Editing a minibinder against a Streptomyces carrier domain-containing protein

The target is a carrier domain-containing protein from Streptomyces.

Target sequence: MSMPVETTAEAVHELIRAELVDLGIPRETIAPDTKFDTMEIDSLDVADLMTTIKRQYGVDIRRAELADVTIGELVDRIVSSTSC

Starting binder sequence: PSEEELLRFAGYPAMIRTVAKWMRERGLPPSGASIRRGFMEMLREAESLEGYKEFMRELKENVRAEPNPEAREAEMRKQVKFIEMLQ

Predicted starting complex, target first:
Amino acid sequence: MSMPVETTAEAVHELIRAELVDLGIPRETIAPDTKFDTMEIDSLDVADLMTTIKRQYGVDIRRAELADVTIGELVDRIVSSTSC
Amino acid sequence: PSEEELLRFAGYPAMIRTVAKWMRERGLPPSGASIRRGFMEMLREAESLEGYKEFMRELKENVRAEPNPEAREAEMRKQVKFIEMLQ
């Protein structure tokens, strides 16, 4: 895709990784099979992350949709929602 | 969202502290009369990514600094609603 904001799985994953690092999550623990439930982030951090995704990609993801979701699954949802 | 809808959140304790600090950093004296205008100016800057991130960092810090756990949780719920409304 030749959009102004890159919407490849690689680009989306790197944005999410950077945001999680800003929230205090160690970079080396962030992998596609990492589940959000295992990370120490609160509802305010999650709302912040979802708003950042909305601003960057125009994708609405509800906090309830992140129950038992891995980072890779979140990335796939964002890519699918913007490619479609 | 309308200015009226946004201003509903200007009176919460962590938001007041966030706005007051933002105003002081810019040489604007915070007061009961000016805090609502400062809130709207702060939100205007937060339309940019850099302004949004500064705003969120300060707001989170101020919410989490509340020593009363019940008050902290109540304000966290309100500020989550506000953040979701900003989209």

All structures and binding effects here are computed rather than measured, so they may be mistaken.

Q: The template, meaning the best design so far, is at first the starting binder. How would you describe the impact of editing it with Y52V/K60L?

A: Strongly negative, the prediction says, and no reliable bound structure emerges. In the template, binder Tyr52 hydrogen-bonds to target Asp48, while binder Lys60 forms salt bridges with target Asp45 and Asp48. Valine and leucine can do neither, which may leave those acids without partners.

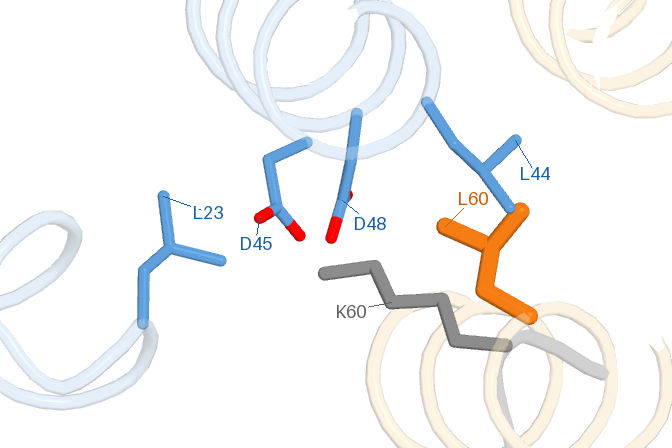
K60L is overlaid on the template's pose, with the old side chain gray, the new one orange, and target Leu44, Asp45 and Asp48 blue. Dashes in these pictures mark polar contacts in a single prediction; a bond that most other predictions lack is treated as absent in the text.

Q: True or false: compared with the template, A46N/M56N changes predicted binding very little.

A: False; predicted binding deteriorates. Binder Asn56 hydrogen-bonds to target Asp48, where methionine rested against it, but binder position 46 loses its backbone hydrogen bond to target Arg55. New contacts elsewhere apparently do not compensate.

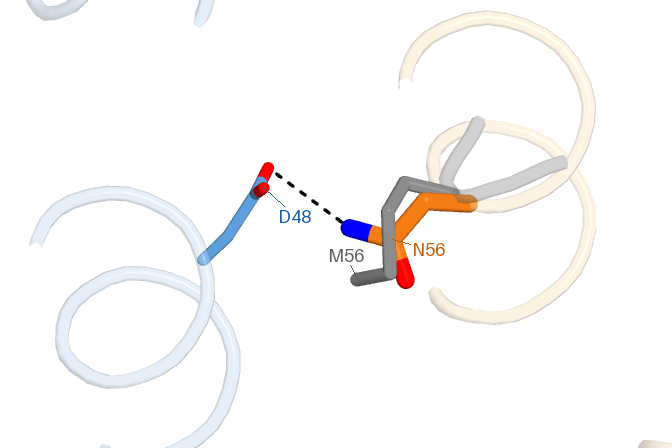
M56N is shown beside target Asp48.

Q: Is K60Q/M76T harmful or helpful to the complex?

A: Very harmful, by prediction, with no convincing placement of the binder. Glutamine lacks the charge that binder Lys60 offers target Asp45 and Asp48, and threonine has less reach than binder Met76, which lies against target Asp42 and Leu44. Either loss could matter.

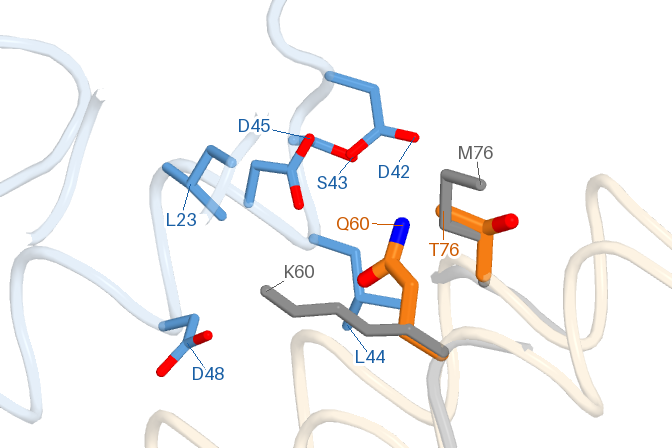
K60Q/M76T is overlaid on the template's pose near target Asp42, Leu44, Asp45 and Asp48.

Q: Up, down, or flat: where does binding go after E47D/K60N?

A: Far down in the prediction, and the bound arrangement becomes uncertain. Binder Glu47 has a backbone hydrogen bond to target Arg55, which aspartate could in principle keep. Removing binder Lys60's charge from between target Asp45 and Asp48 seems the likelier cause, though the edits are not separated.

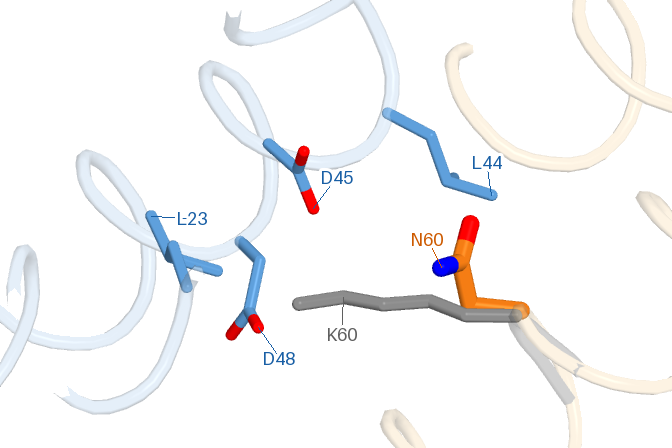
K60N is overlaid on the template's pose near target Asp45 and Asp48.

Q: What impact would you expect L49A/V80E to have on binding?

A: Positive, as modelled, and this design becomes the template. Binder Leu49 only grazes target Gln56, so alanine gives up little. Binder position 80 trades contact with target Ser43 and Leu44 for a salt bridge to target Arg63. Backbone hydrogen bonds also shift: binder Ile83 gains one to target Thr51, and binder Leu86 gains one to target Arg55 as binder Glu47 loses its own. Any of the gains may contribute.

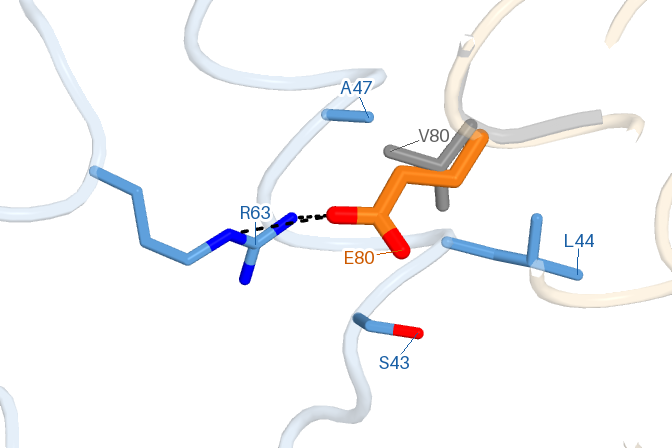
V80E is shown with target Ser43, Leu44 and Arg63.

Q: True or false: Y12E/M56V makes little difference to predicted binding.

A: False; predicted binding improves, and both edits join the template. Binder position 12 has no lasting target contact before or after, and binder Val56 sits against target Asp48 as methionine did. Binder Glu47 regains its bond to target Arg55, while binder Glu80 and Ile83 settle against target Leu44 and Thr51, respectively. Perhaps the smaller valine allows a closer fit, although Y12E could act indirectly.

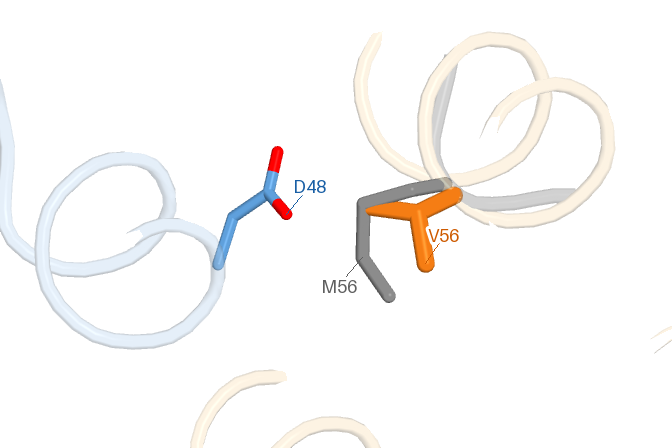
M56V is shown beside target Asp48.

Q: Does E47R/K60M help or harm the complex?

A: It is predicted to do great harm, leaving no dependable bound structure. Methionine is about as long as binder Lys60 but cannot form its salt bridges to target Asp45 and Asp48. Arginine at binder position 47 may also repel target Arg55.

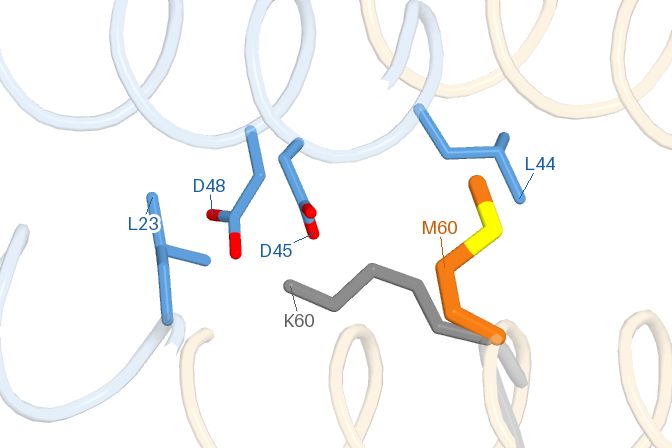
K60M is overlaid on the template's pose near target Leu44, Asp45 and Asp48.

Q: Is binding up, down, or flat after E47R/N68S?

A: Sharply down, as computed. Binder Arg47 merely brushes target Arg55, where glutamate had a backbone hydrogen bond, and the contacts just gained with target Leu44 and Thr51 disappear. Binder position 68, in a loop, has no regular target contact either way, so bringing two positive charges together is a plausible explanation.

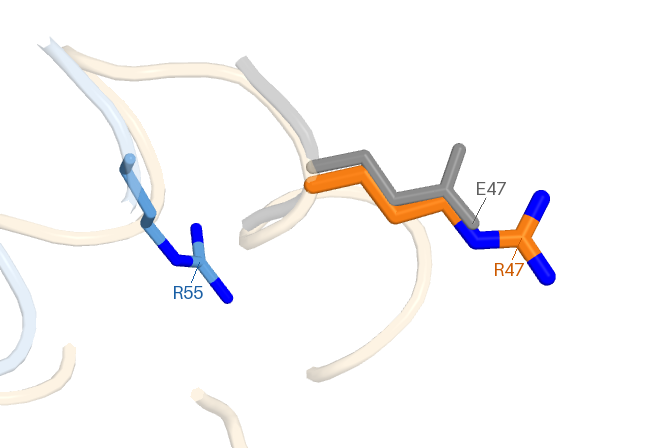
E47R is shown beside target Arg55.

Q: How would you describe the effect of V63I/I83R on binding?

A: Strongly negative in the model, which cannot place the binder reliably. Binder Val63 touches target Leu44, and binder Ile83 rests on target Leu44, Ala47 and Thr51. A long, charged arginine probably suits this largely nonpolar patch poorly, and the larger Ile63 in the binder may add crowding.

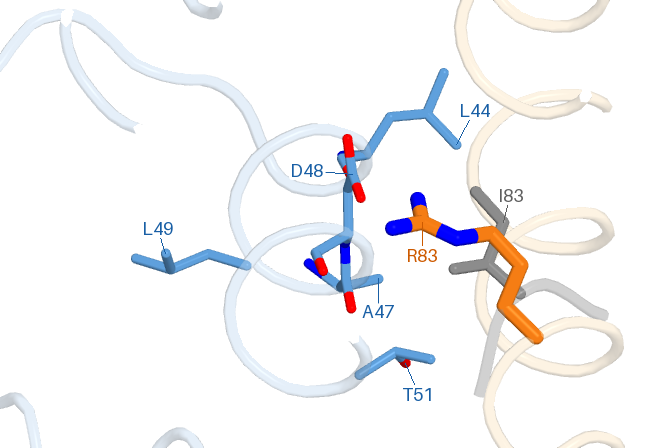
I83R is overlaid on the template's pose near target Leu44, Ala47 and Thr51.

Q: True or false: Y52R/E84D leaves predicted binding close to the template's.

A: False; predicted binding deteriorates greatly. Binder Arg52 forms a salt bridge to target Asp48 in place of tyrosine's hydrogen bonds, but brings its charge close to target Arg55, against which the tyrosine lay. Binder Asp84 keeps the salt bridge to target Arg63, while binder Glu80 loses packing against target Ser43 and Leu44. Repulsion and a looser fit may outweigh the new ion pair.

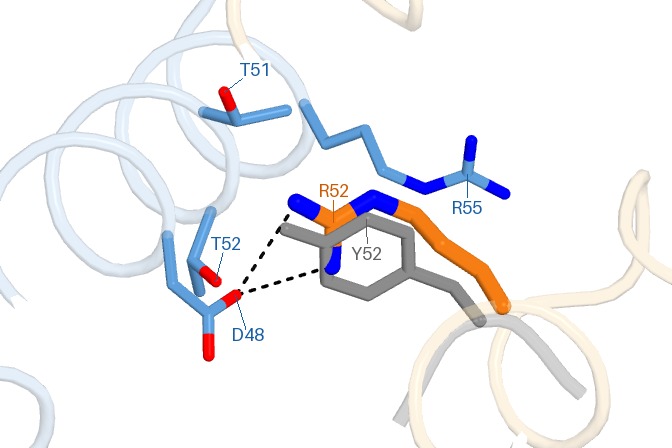
Y52R is shown with target Asp48, Thr51 and Arg55.

Q: Is Y52H/R64F helpful or harmful to the complex?

A: Very harmful, according to the prediction, with no trustworthy bound arrangement. Phenylalanine cannot replace binder Arg64's salt bridges to target Asp42 and Asp45. Histidine may also be too short to reach target Asp48 as binder Tyr52 does.

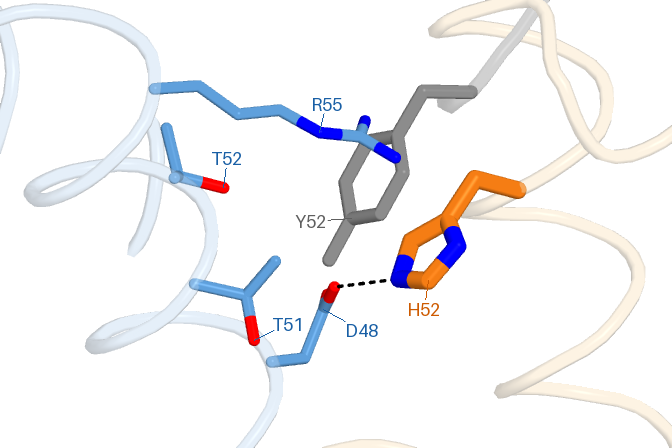
Y52H is shown with target Asp48, Thr51 and Arg55.

Q: Up, down, or flat: binding after R64L/E80D?

A: Predicted binding is far down, and the binder's position is unresolved. Binder Arg64's salt bridges are again removed. Aspartate keeps the charge of binder Glu80 but, being shorter, may struggle to reach both target Ser43 and Arg63.

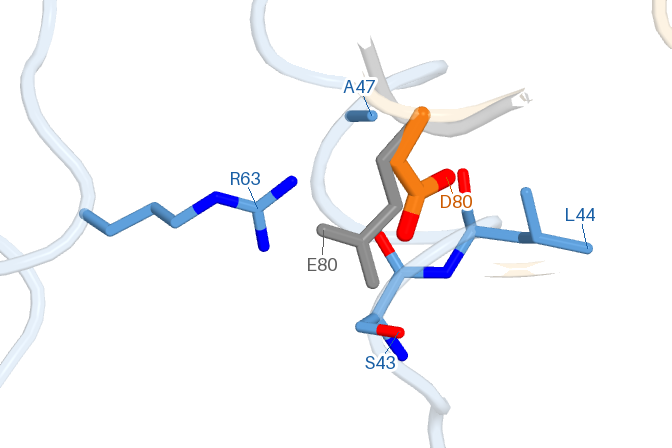
E80D is overlaid on the template's pose near target Ser43 and Arg63.

Q: How would you judge the impact of V56M/E80V on binding?

A: Strongly negative, as modelled. Binder Met56 touches target Leu44 as well as Asp48. Binder Val80 stays against target Ser43 and Leu44 but gives up glutamate's hydrogen bond and salt bridge. Farther away, binder Lys53 loses target Asp22 and binder Ile83 loses target Thr51, suggesting a wider shift that cannot be pinned on either edit alone.

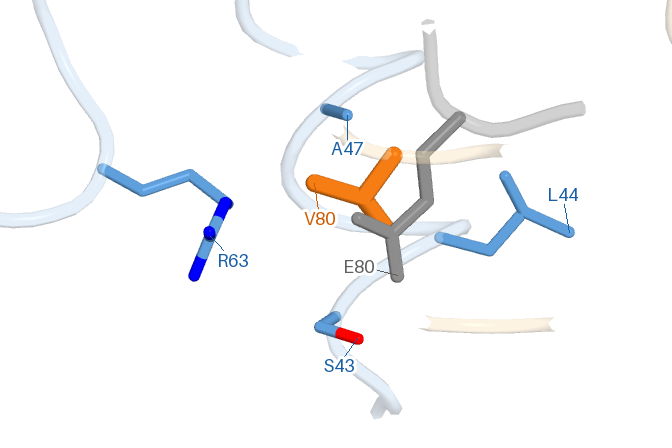
E80V is shown with target Ser43, Leu44 and Arg63.

Q: True or false: Y52L/E80V changes predicted binding very little.

A: False; computed binding is much worse. Binder Leu52 still touches target Arg55 but lacks tyrosine's hydrogen bonds to target Asp48 and its contact with target Thr51. Binder Val80 again gives up glutamate's polar contacts. Losing the tyrosine's ring and hydroxyl may well be costly, though this pair does not isolate it.

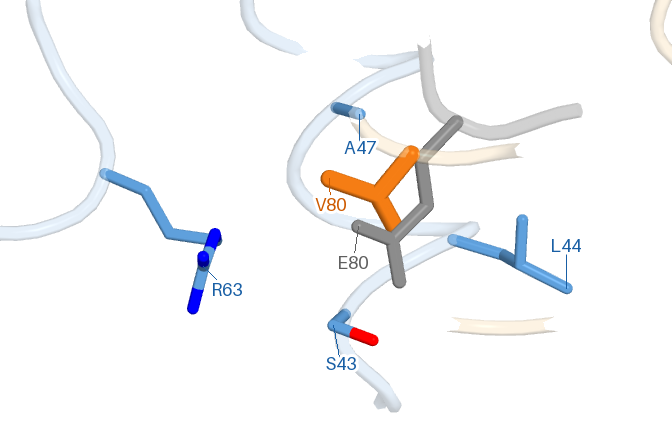
E80V is shown among target Ser43, Leu44, Ala47 and Arg63.

Q: Would K53S/L86N harm or help the complex?

A: The predicted harm is large, and no credible complex results. Serine is too short and uncharged to replace binder Lys53's salt bridges to target Glu19 and Asp22. Asparagine, a poorer helix former, might also disturb binder Leu86's backbone hydrogen bond to target Arg55.

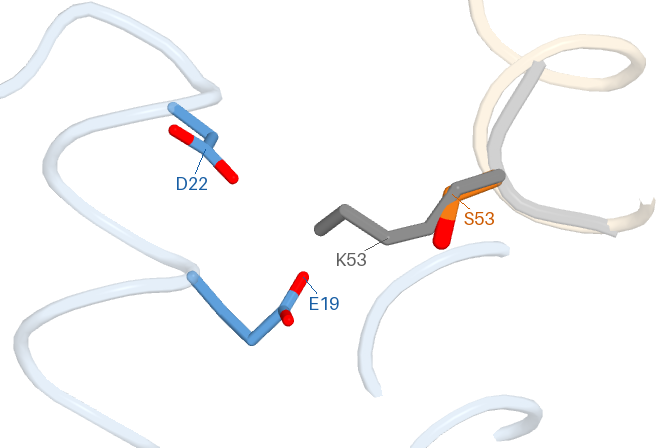
K53S is overlaid on the template's pose near target Glu19 and Asp22.

Q: Does binding go up, go down, or stay flat after V56P/E80A?

A: It goes far down in the model, with no well-defined way of docking. Binder Val56 meets target Asp48 from the helix that also carries binder Tyr52, Lys60 and Arg64, and proline probably distorts that helix. Alanine also removes the group through which binder Glu80 bonds to target Ser43 and Arg63.

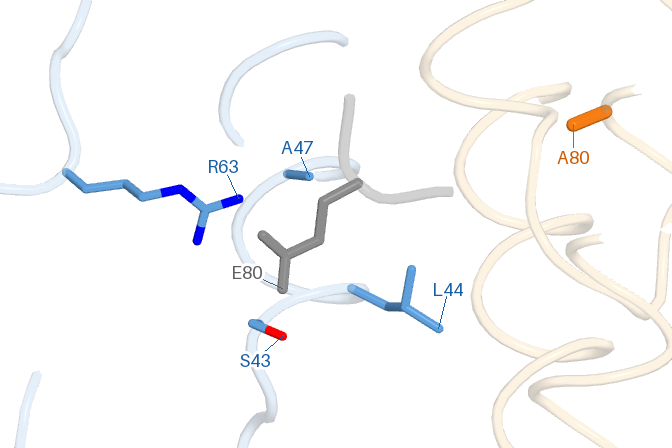
E80A is overlaid on the template's pose near target Ser43 and Arg63.

Q: How would you describe the impact of E80V/Q87S on binding?

A: Positive, by prediction, and both edits enter the template. Binder Val80 lies against target Ser43, Leu44 and Ala47 without glutamate's polar bonds, so the salt bridge from this position appears dispensable. Binder Ser87 touches target Thr51 and Lys54 as glutamine did, and binder Met76 loses contact with target Asp42. These contacts do not explain the gain, but the result suggests that the earlier setbacks with E80V depend on its companion edits.

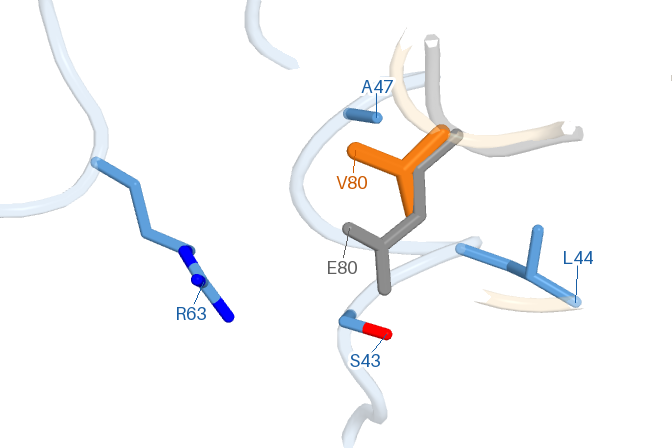
E80V is shown beside target Ser43, Leu44, Ala47 and Arg63.

Q: True or false: compared with this template, V63K/R64Y hardly changes predicted binding.

A: False; predicted binding falls steeply, and the binder has no clear placement. Lysine puts a charge where binder Val63 meets the nonpolar target Leu44, while tyrosine removes the charge that binder Arg64 offers target Asp42 and Asp45. Both are plausible mismatches, and the template stays.

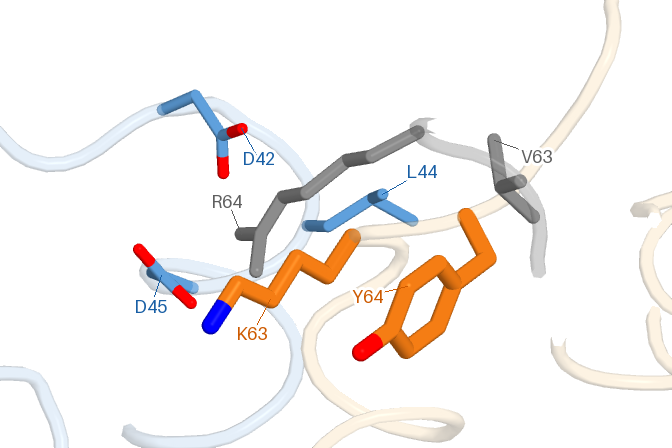
V63K/R64Y is overlaid on the template's pose near target Asp42, Leu44 and Asp45.

The best design overall carries Y12E/L49A/M56V/Q87S, with binder position 80 back at its original valine. It is predicted to bind far better than the start, and its interface is modelled with confidence.

Final binder sequence: PSEEELLRFAGEPAMIRTVAKWMRERGLPPSGASIRRGFMEMLREAESAEGYKEFVRELKENVRAEPNPEAREAEMRKQVKFIEMLS

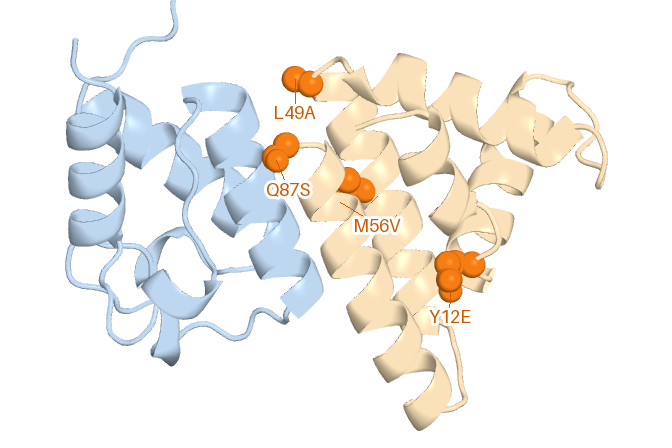
The final complex is shown with the target pale blue, the binder pale orange, and side chains that differ from the start as orange spheres.

The predictions favor a binder helix that presents positive charges to the target's acids: Lys53 to target Glu19 and Asp22, Lys60 to target Asp45 and Asp48, and Arg64 to target Asp42 and Asp45. They also favor binder Tyr52, which hydrogen-bonds to target Asp48 while lying against target Thr51 and Arg55. Every trial replacing one of these four fares much worse, though always with a second edit present.

Around them, the predictions favor compact Val56 and nonpolar Val63, Met76, Val80 and Ile83 on the binder, the latter four covering target Leu44, Ala47 and Thr51. A small serine suits binder position 87, and binder positions 46, 47, 48 and 86 hold target Arg55 through backbone hydrogen bonds. The changes to avoid, by inference, are neutralizing those basic side chains, placing positive charge near target Arg55 or the patch around target Leu44, and putting proline in the binder's main contact helix.